Client: Which surface does this nanobody cover? The target is an AA1-like domain-containing protein from Pleosporineae, possibly a single domain of it.

Target: MKFLAAATLFGFAAAAVETVTISNFGYVGVNGYPQISFQLSVDGVSCAADHFTADSLGNKCDNPEWTFDIFEAQGRKIRLHHTVDGVTHTGDFLIRLNGPIPTVLDQIGTSTADLDKITS

Starting nanobody: DVQLVESGGGLVQPGGSLRLSCAASGFTFGILVMGWFRQAPGKEREFIGAIILGGGTTYYAVSEKGRFTISRDNSKNTLYLQMNSLRPEDTAVYYCAALVNYLTESGIPIFKRYWGQGTLVTVSS

Computed backbone of the complex, before any changes:
Amino acid sequence: MKFLAAATLFGFAAAAVETVTISNFGYVGVNGYPQISFQLSVDGVSCAADHFTADSLGNKCDNPEWTFDIFEAQGRKIRLHHTVDGVTHTGDFLIRLNGPIPTVLDQIGTSTADLDKITS
Amino acid sequence: DVQLVESGGGLVQPGGSLRLSCAASGFTFGILVMGWFRQAPGKEREFIGAIILGGGTTYYAVSEKGRFTISRDNSKNTLYLQMNSLRPEDTAVYYCAALVNYLTESGIPIFKRYWGQGTLVTVSS
């Protein structure tokens, strides 16, 4: 018990876990290739990709600290990366989409997750 | 600024026809999709149909049963809805919608959806 309190005091309590919401996610396939765009709850960051397939890695946002990976067609599974001072935190997001047509889909609600994994 | 302006609504008798127009202006990039929706009093907004501007492909909600036709005049960026064999249950505010490309200041291609103000169609004796 005493060493658990010391581990908690050591540094993990000082580093708050970043929570991010993905909003305004849209999918468009009307030109015969996929396009997605969405916004992050942080600093007005916008992200987009086009001409991707499943397992598209390292897609850029309009802030170079942010990148994302796409794991399904239409972008329904997103892994978000935030890199600050060489340390990368990641989190996974499921995006719920609905049409009215198969090639134009909009996000239902929003998607929120913690960036609780460190990959550097 | 992007604007969509519907026109052509009004009072029509059952069995009649009406043609709605939607004029699009103020966009900096091309329009990807245009479509029609309607909302009857006390109901949720209902999809009618859409046209893909790149290829001209049209989609219609099953409930229309071939009474409605979507077309456009590309030279004027105008979308039309031809409605035939109108029924009292077609009474609604009719909305035009467009999906428009937009390039952020950082060069990221995003898209936005825009709505018109609506035009009222009343089908009544």

Consultant: It covers several strands and neighbouring loops, where hydrophobic side chains lie among polar and acidic ones. All structures and binding effects here are predictions, not measurements, and may be mistaken. Numbering runs sequentially along each chain, with no antibody scheme. Each round mutates the parent sequence, the best nanobody so far.

Client: What happens with V33S in CDR1 and Y59W in CDR2?

Consultant: The pair is predicted to be very damaging. Binder V33 rests on target V30, and Y59 on target I101, but the variant has no reliable placement. Serine may give up hydrophobic contact, or tryptophan may be too bulky.

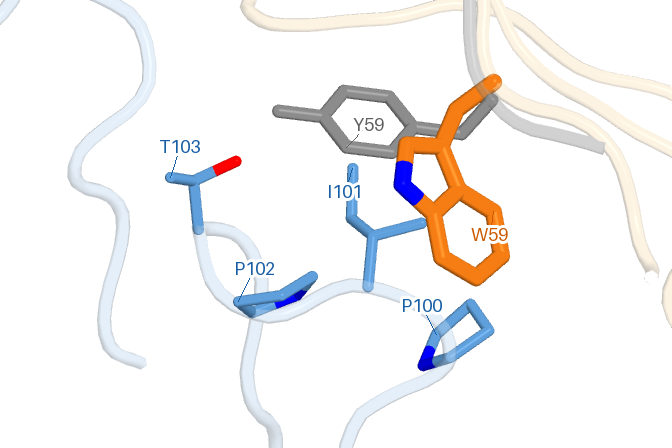
Y59W, laid onto the earlier pose, with the old side chain gray, the new one orange and target P100, I101, P102 and T103 blue. These views use one predicted model apiece and draw its polar contacts as dashes; the text counts only contacts that most of the models share.

Client: And P109L in CDR3?

Consultant: It scores above the start and becomes the parent sequence. Proline and leucine both only graze target A48, and binder L99 loses contact with target V28, so the contacts do not explain the gain. Removing proline may let the loop settle differently.

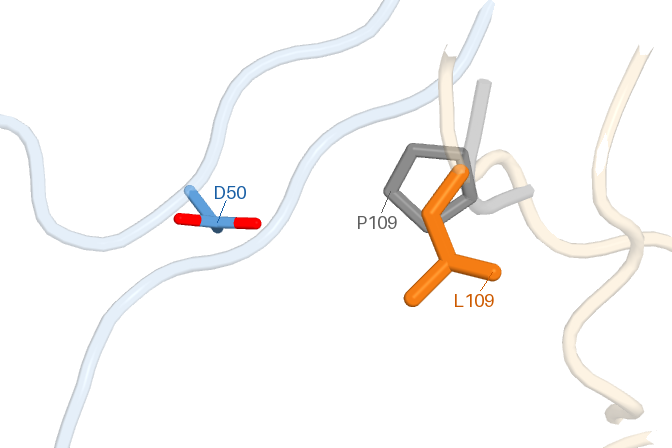
P109L beside target D50.

Client: What about N101S with R113Y, both in CDR3?

Consultant: Computed binding goes down sharply. In the parent sequence, N101 hydrogen-bonds to target Q35 and R113 forms a salt bridge with target D106. The variant cannot be placed with confidence. Serine has less reach and tyrosine lacks the charge, so either could be responsible.

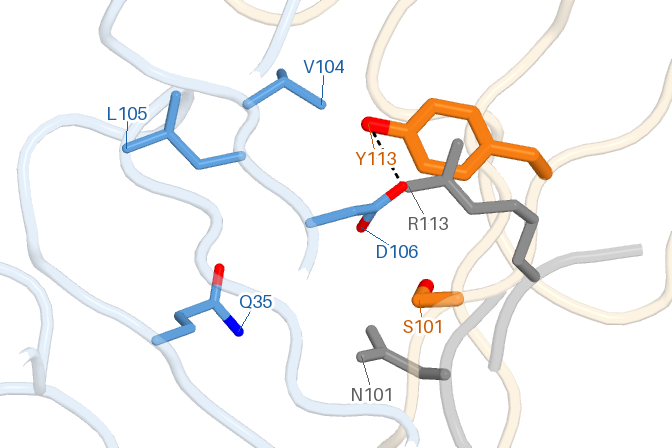
N101S and R113Y with target Q35, V104, L105 and D106.

Client: How do L32T in CDR1 and S106K in CDR3 fare?

Consultant: They score far below the parent sequence. Threonine keeps leucine's faint contact with target V30 and N31, but not Q35. Lysine lies against target D62 as serine does, with no salt bridge despite the opposite charges. Binder F37 gains target P100, while binder I108 and F111 lose packing against target C61 and S37, respectively, suggesting a disturbed CDR3.

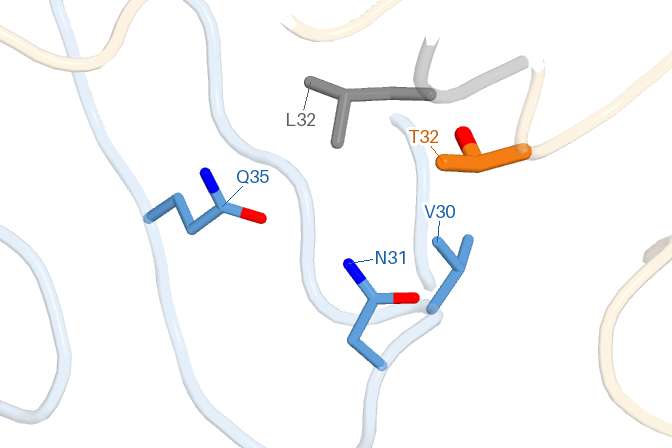
L32T near target V30, N31 and Q35.

Client: What do G54Q and Y59I do in CDR2?

Consultant: They are predicted to be tolerated, with no clear gain, so the parent sequence stays. Glutamine meets target N31 more fully than glycine does. Isoleucine keeps tyrosine's contact with target I101, which suggests that this contact does not require a ring.

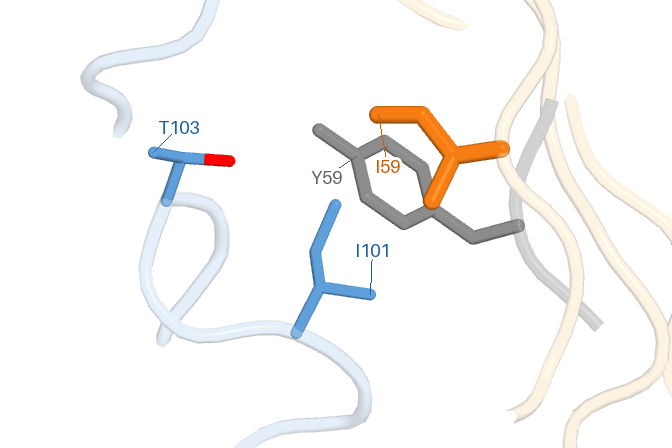
Y59I beside target I101 and T103.

Client: And F111N with R113I in CDR3?

Consultant: The variant is much less likely to bind, by the model, and has no dependable pose. Binder F111 covers target G26, Y27, V28, Q35, I36 and S37, a patch that small, polar asparagine probably suits poorly. Isoleucine also cannot replace the salt bridge to target D106, so the blame cannot be assigned.

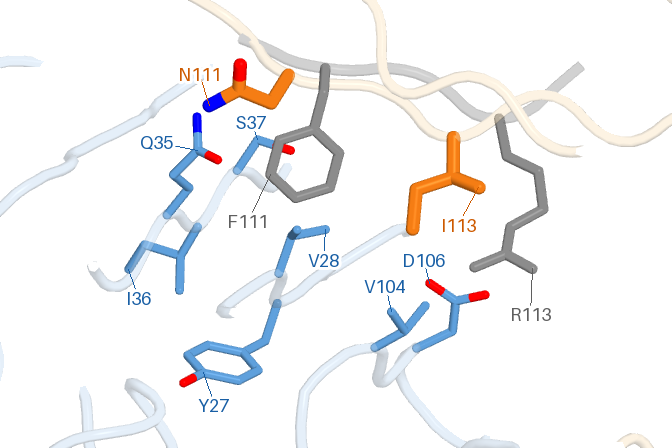
F111N and R113I with target Y27, V28, Q35, I36 and D106.

Client: What about Y59R with I108E in CDR3?

Consultant: The modelled interaction gets much weaker, and the binding geometry becomes uncertain. Y59 lies on target I101, and I108 on target A48, C61 and D62. Both mutations bring charge into packing contacts, and glutamate may also be repelled by target D62.

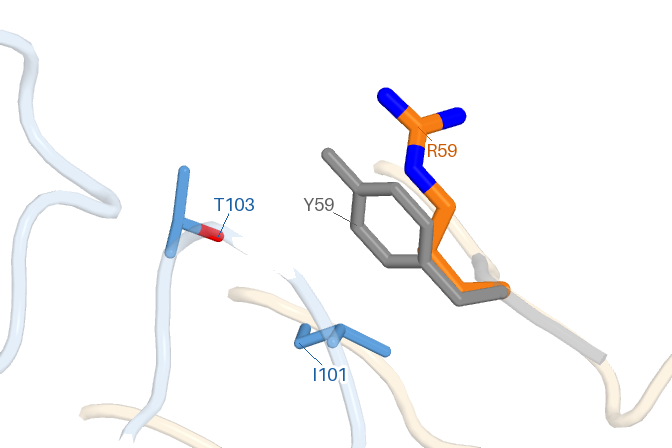
Y59R, laid onto the earlier pose, near target I101 and T103.

Client: How does the round with Y59L and L99A, in CDR3, turn out?

Consultant: Computed binding goes down steeply, with no trustworthy pose. The original residues touch target I101 and V104, respectively. Since isoleucine is accommodated at binder position 59, alanine's short reach is a plausible cause, though leucine need not behave like isoleucine.

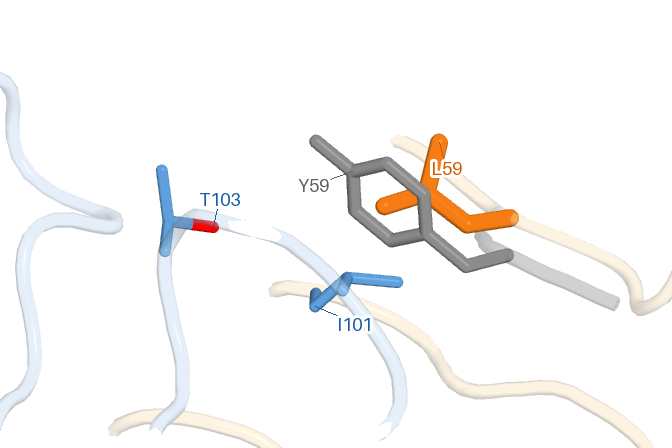
Y59L beside target I101 and T103.

Client: And L32T with L99H?

Consultant: This scores below the parent sequence. Binder position 32 stays only loosely engaged. Histidine trades leucine's contact with target V104 for V28 and a hydrogen bond to D106, while binder V33 picks up target V104. A new hydrogen bond thus guarantees nothing. L32T appears in both this setback and an earlier one, but never alone.

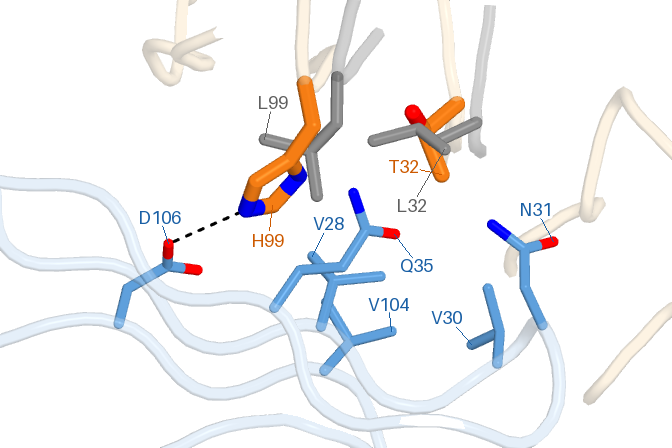
L32T and L99H with target V28, V30, N31, V104 and D106.

Client: What comes of I52A in CDR2 with I108L?

Consultant: The pair is predicted to be advantageous and is carried forward. Leucine keeps target A48, C61 and D62 and adds C47 and K60. Alanine still touches target V30. Binder V33 loses that contact, but binder L32 and G54 gain backbone hydrogen bonds to target N31. A smaller residue may let the loops approach, though either mutation could supply the benefit.

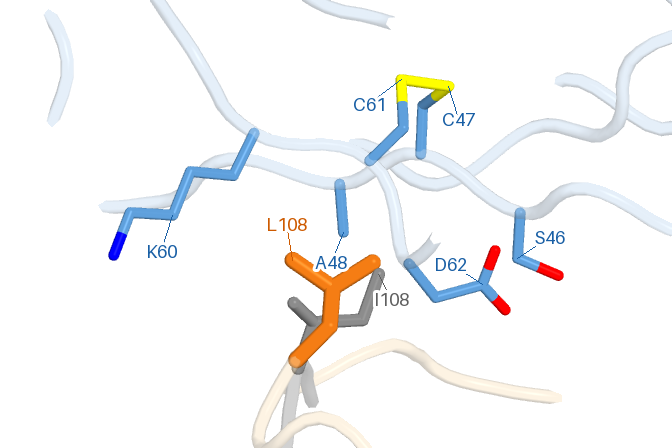
I108L with target C47, A48, K60, C61 and D62.

Client: What about L99K and I110L in CDR3?

Consultant: The modelled interaction gets stronger, making this the parent sequence. Where L99 only skims target V28 and V104, lysine lies against both, hydrogen-bonds to the target L105 backbone and forms a salt bridge with D106. Its hydrocarbon stem suits the valines, and its charged tip suits the aspartate. Binder position 110 adds target S37 and S46 to A48, and CDR1 gains contact with the target valines, so lysine cannot take sole credit.

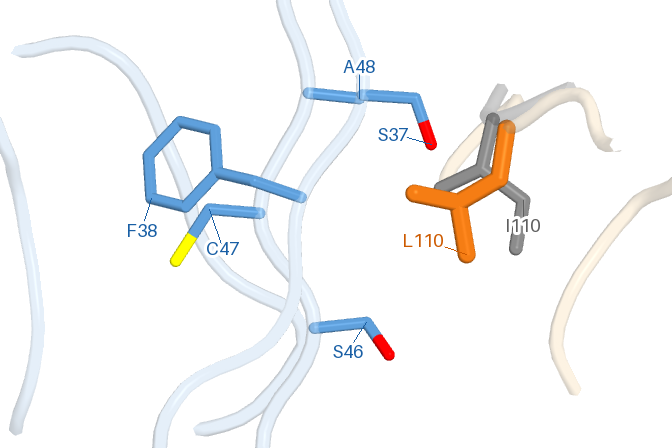
I110L with target S37, F38, S46, C47 and A48.

Client: And Y59S with K99P?

Consultant: They are predicted to be severely damaging, and no convincing complex emerges. Proline cannot reproduce lysine's bonds to target L105 and D106, and it constrains the backbone. Serine is probably too small to cover target V30 and I101 as tyrosine now does.

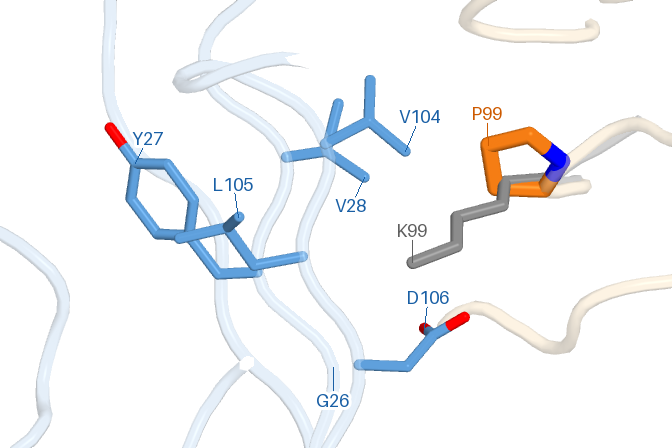
K99P with target V28, V104, L105 and D106.

Client: What does F111L do alone?

Consultant: It is predicted to be tolerated, scoring about level with the parent sequence, and is not adopted. Leucine retains target G26, Y27, V28, Q35 and I36, plus the backbone hydrogen bond to S37, though not the packing there. Binder L108 gains target S46, while binder V33 and Y59 lose target V30. The aromatic ring appears dispensable.

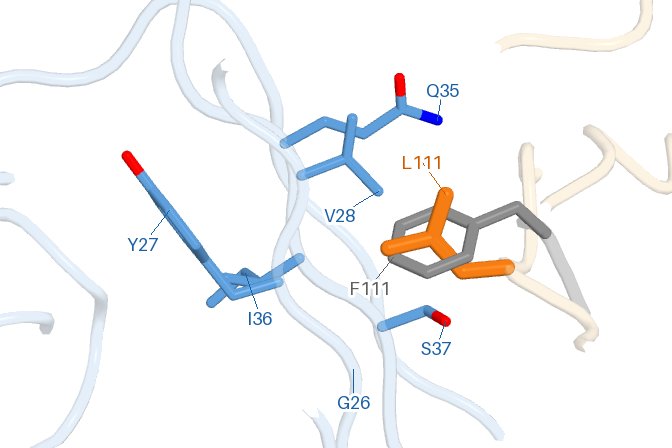
F111L with target G26, Y27, V28, Q35, I36 and S37.

Client: How about G55H in CDR2 with L108F?

Consultant: The variant is less likely to bind, by the model. Like glycine, histidine merely brushes target N31, now along with V30. Phenylalanine exchanges target C47 for K60 while keeping A48, C61 and D62. The ring may fit less well, or CDR2 may need glycine's flexibility.

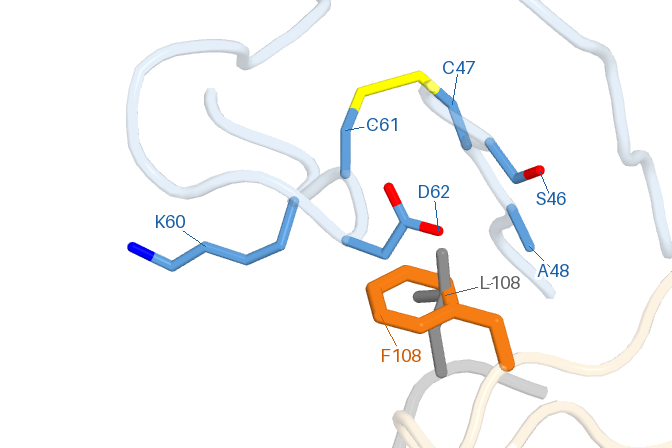
L108F with target C47, A48, K60, C61 and D62.

Client: And A52V with G54S?

Consultant: Computed binding goes down. Valine still meets target V30, but serine lacks glycine's backbone hydrogen bond to target N31. Binder L32 loses its bond there too, and binder V33 and Y59 come away from target V30. The added bulk may hold these loops off the surface.

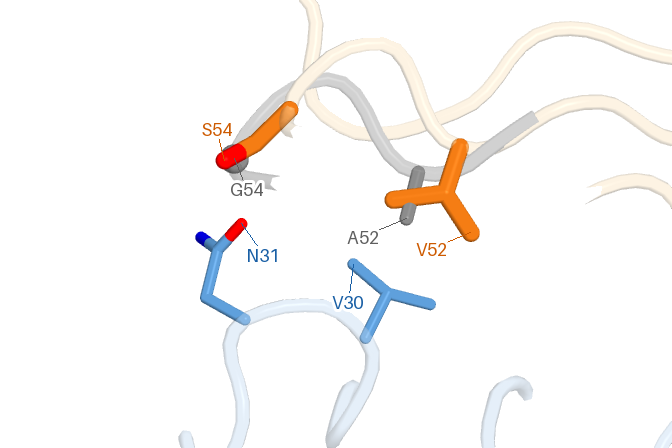
A52V and G54S beside target V30 and N31.

Client: What follows from L32H with F111I?

Consultant: The modelled interaction gets weaker. Histidine keeps target V28 and hydrogen-bonds to N31 and Q35, while isoleucine loses packing against target G26 and S37. Binder G54 loses its bond to target N31, and binder V33 and F47 lose target V30 and I101, respectively. The new polar contacts may not repay the poorer overall fit.

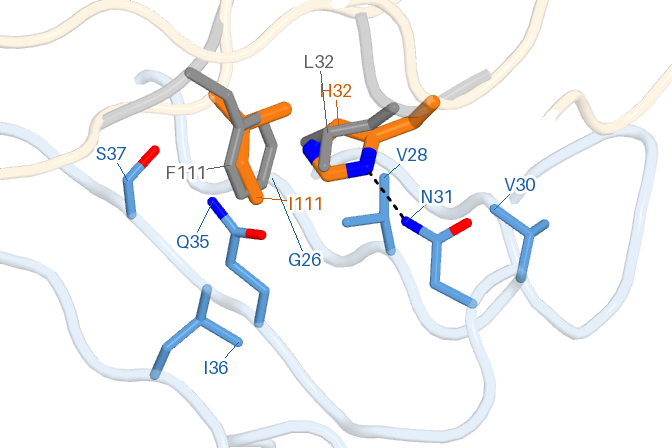
L32H and F111I with target G26, V28, N31, Q35 and S37.

Client: What about K99P with F111L?

Consultant: It scores far below the parent sequence. Proline keeps only target V28, giving up V104, L105 and D106, and binder L32 loses its bond to target N31. Leucine holds most of phenylalanine's patch. Because F111L alone is neutral, K99P is the likely cause.

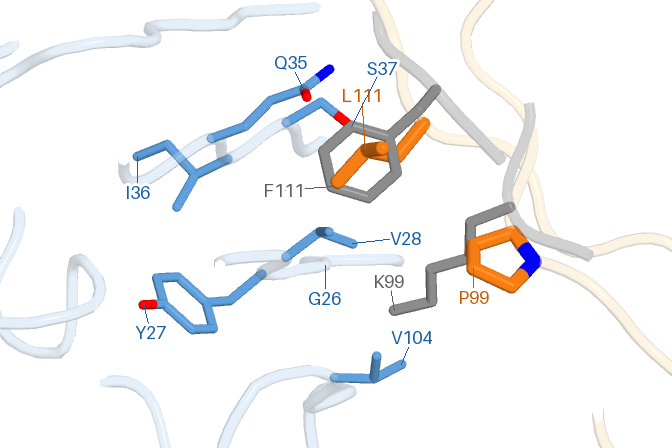
K99P and F111L with target Y27, V28, Q35, I36 and V104.

Client: And L53W in CDR2 with F111L?

Consultant: Computed binding goes up, and both mutations are kept. Binder L111 again covers target G26 to V28, Q35 and I36, with the backbone hydrogen bond to S37. Its neutrality alone points to L53W, at least in this pairing. Yet tryptophan, like the leucine it replaces, hardly reaches target N31, so the contacts leave the gain unexplained.

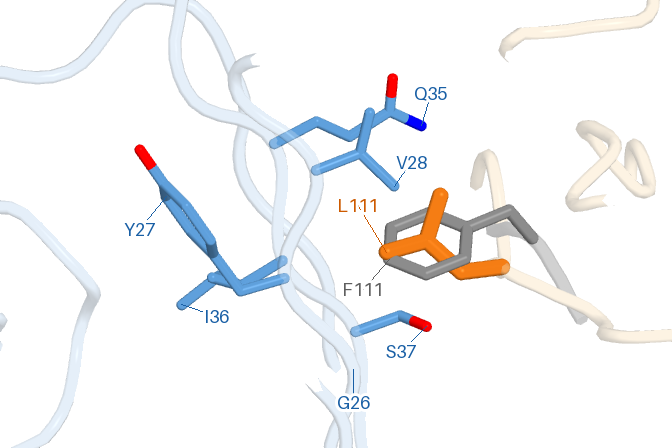
F111L against target G26, Y27, V28, Q35, I36 and S37.

Client: Which design is best overall?

Consultant: That variant, carrying I52A, L53W, L99K, I108L, P109L, I110L and F111L. It scores far above the start, and its interface is predicted with confidence.

Final nanobody: DVQLVESGGGLVQPGGSLRLSCAASGFTFGILVMGWFRQAPGKEREFIGAIAWGGGTTYYAVSEKGRFTISRDNSKNTLYLQMNSLRPEDTAVYYCAAKVNYLTESGLLLLKRYWGQGTLVTVSS

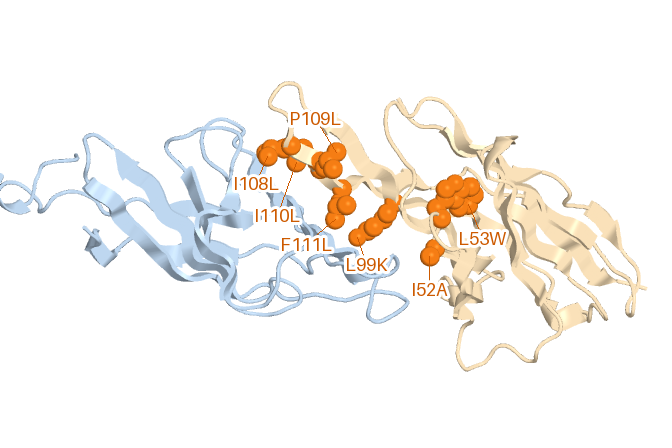
The whole final complex, with the target pale blue, the binder pale orange and side chains that differ from the start as orange spheres.

Client: What does this target want from a binder?

Consultant: The predictions favor a hydrophobic CDR3 stretch, with leucine at 108 against target S46 to A48, C61 and D62, leucine at 110 against target S37 and S46, and leucine or phenylalanine at 111 over the patch around target V28 and I36. Alongside it, they favor positive binder K99 and R113 at target D106, and binder N101 bonding to target Q35.

For the target loops, they favor hydrophobic cover from binder V33, framework F47 and Y59 across target V30, P100 and I101, with small residues at binder 52 and 54 and binder L32 bonding through its backbone to target N31. Binder L109 and W53 are preferred without a clear contact explanation.

They disfavor proline at binder 99 most clearly. On the evidence of paired mutations, they also argue against replacing R113, putting charge at binder 59 or 108, placing small polar residues at 33, 59 or 111, and enlarging 52 and 54 together.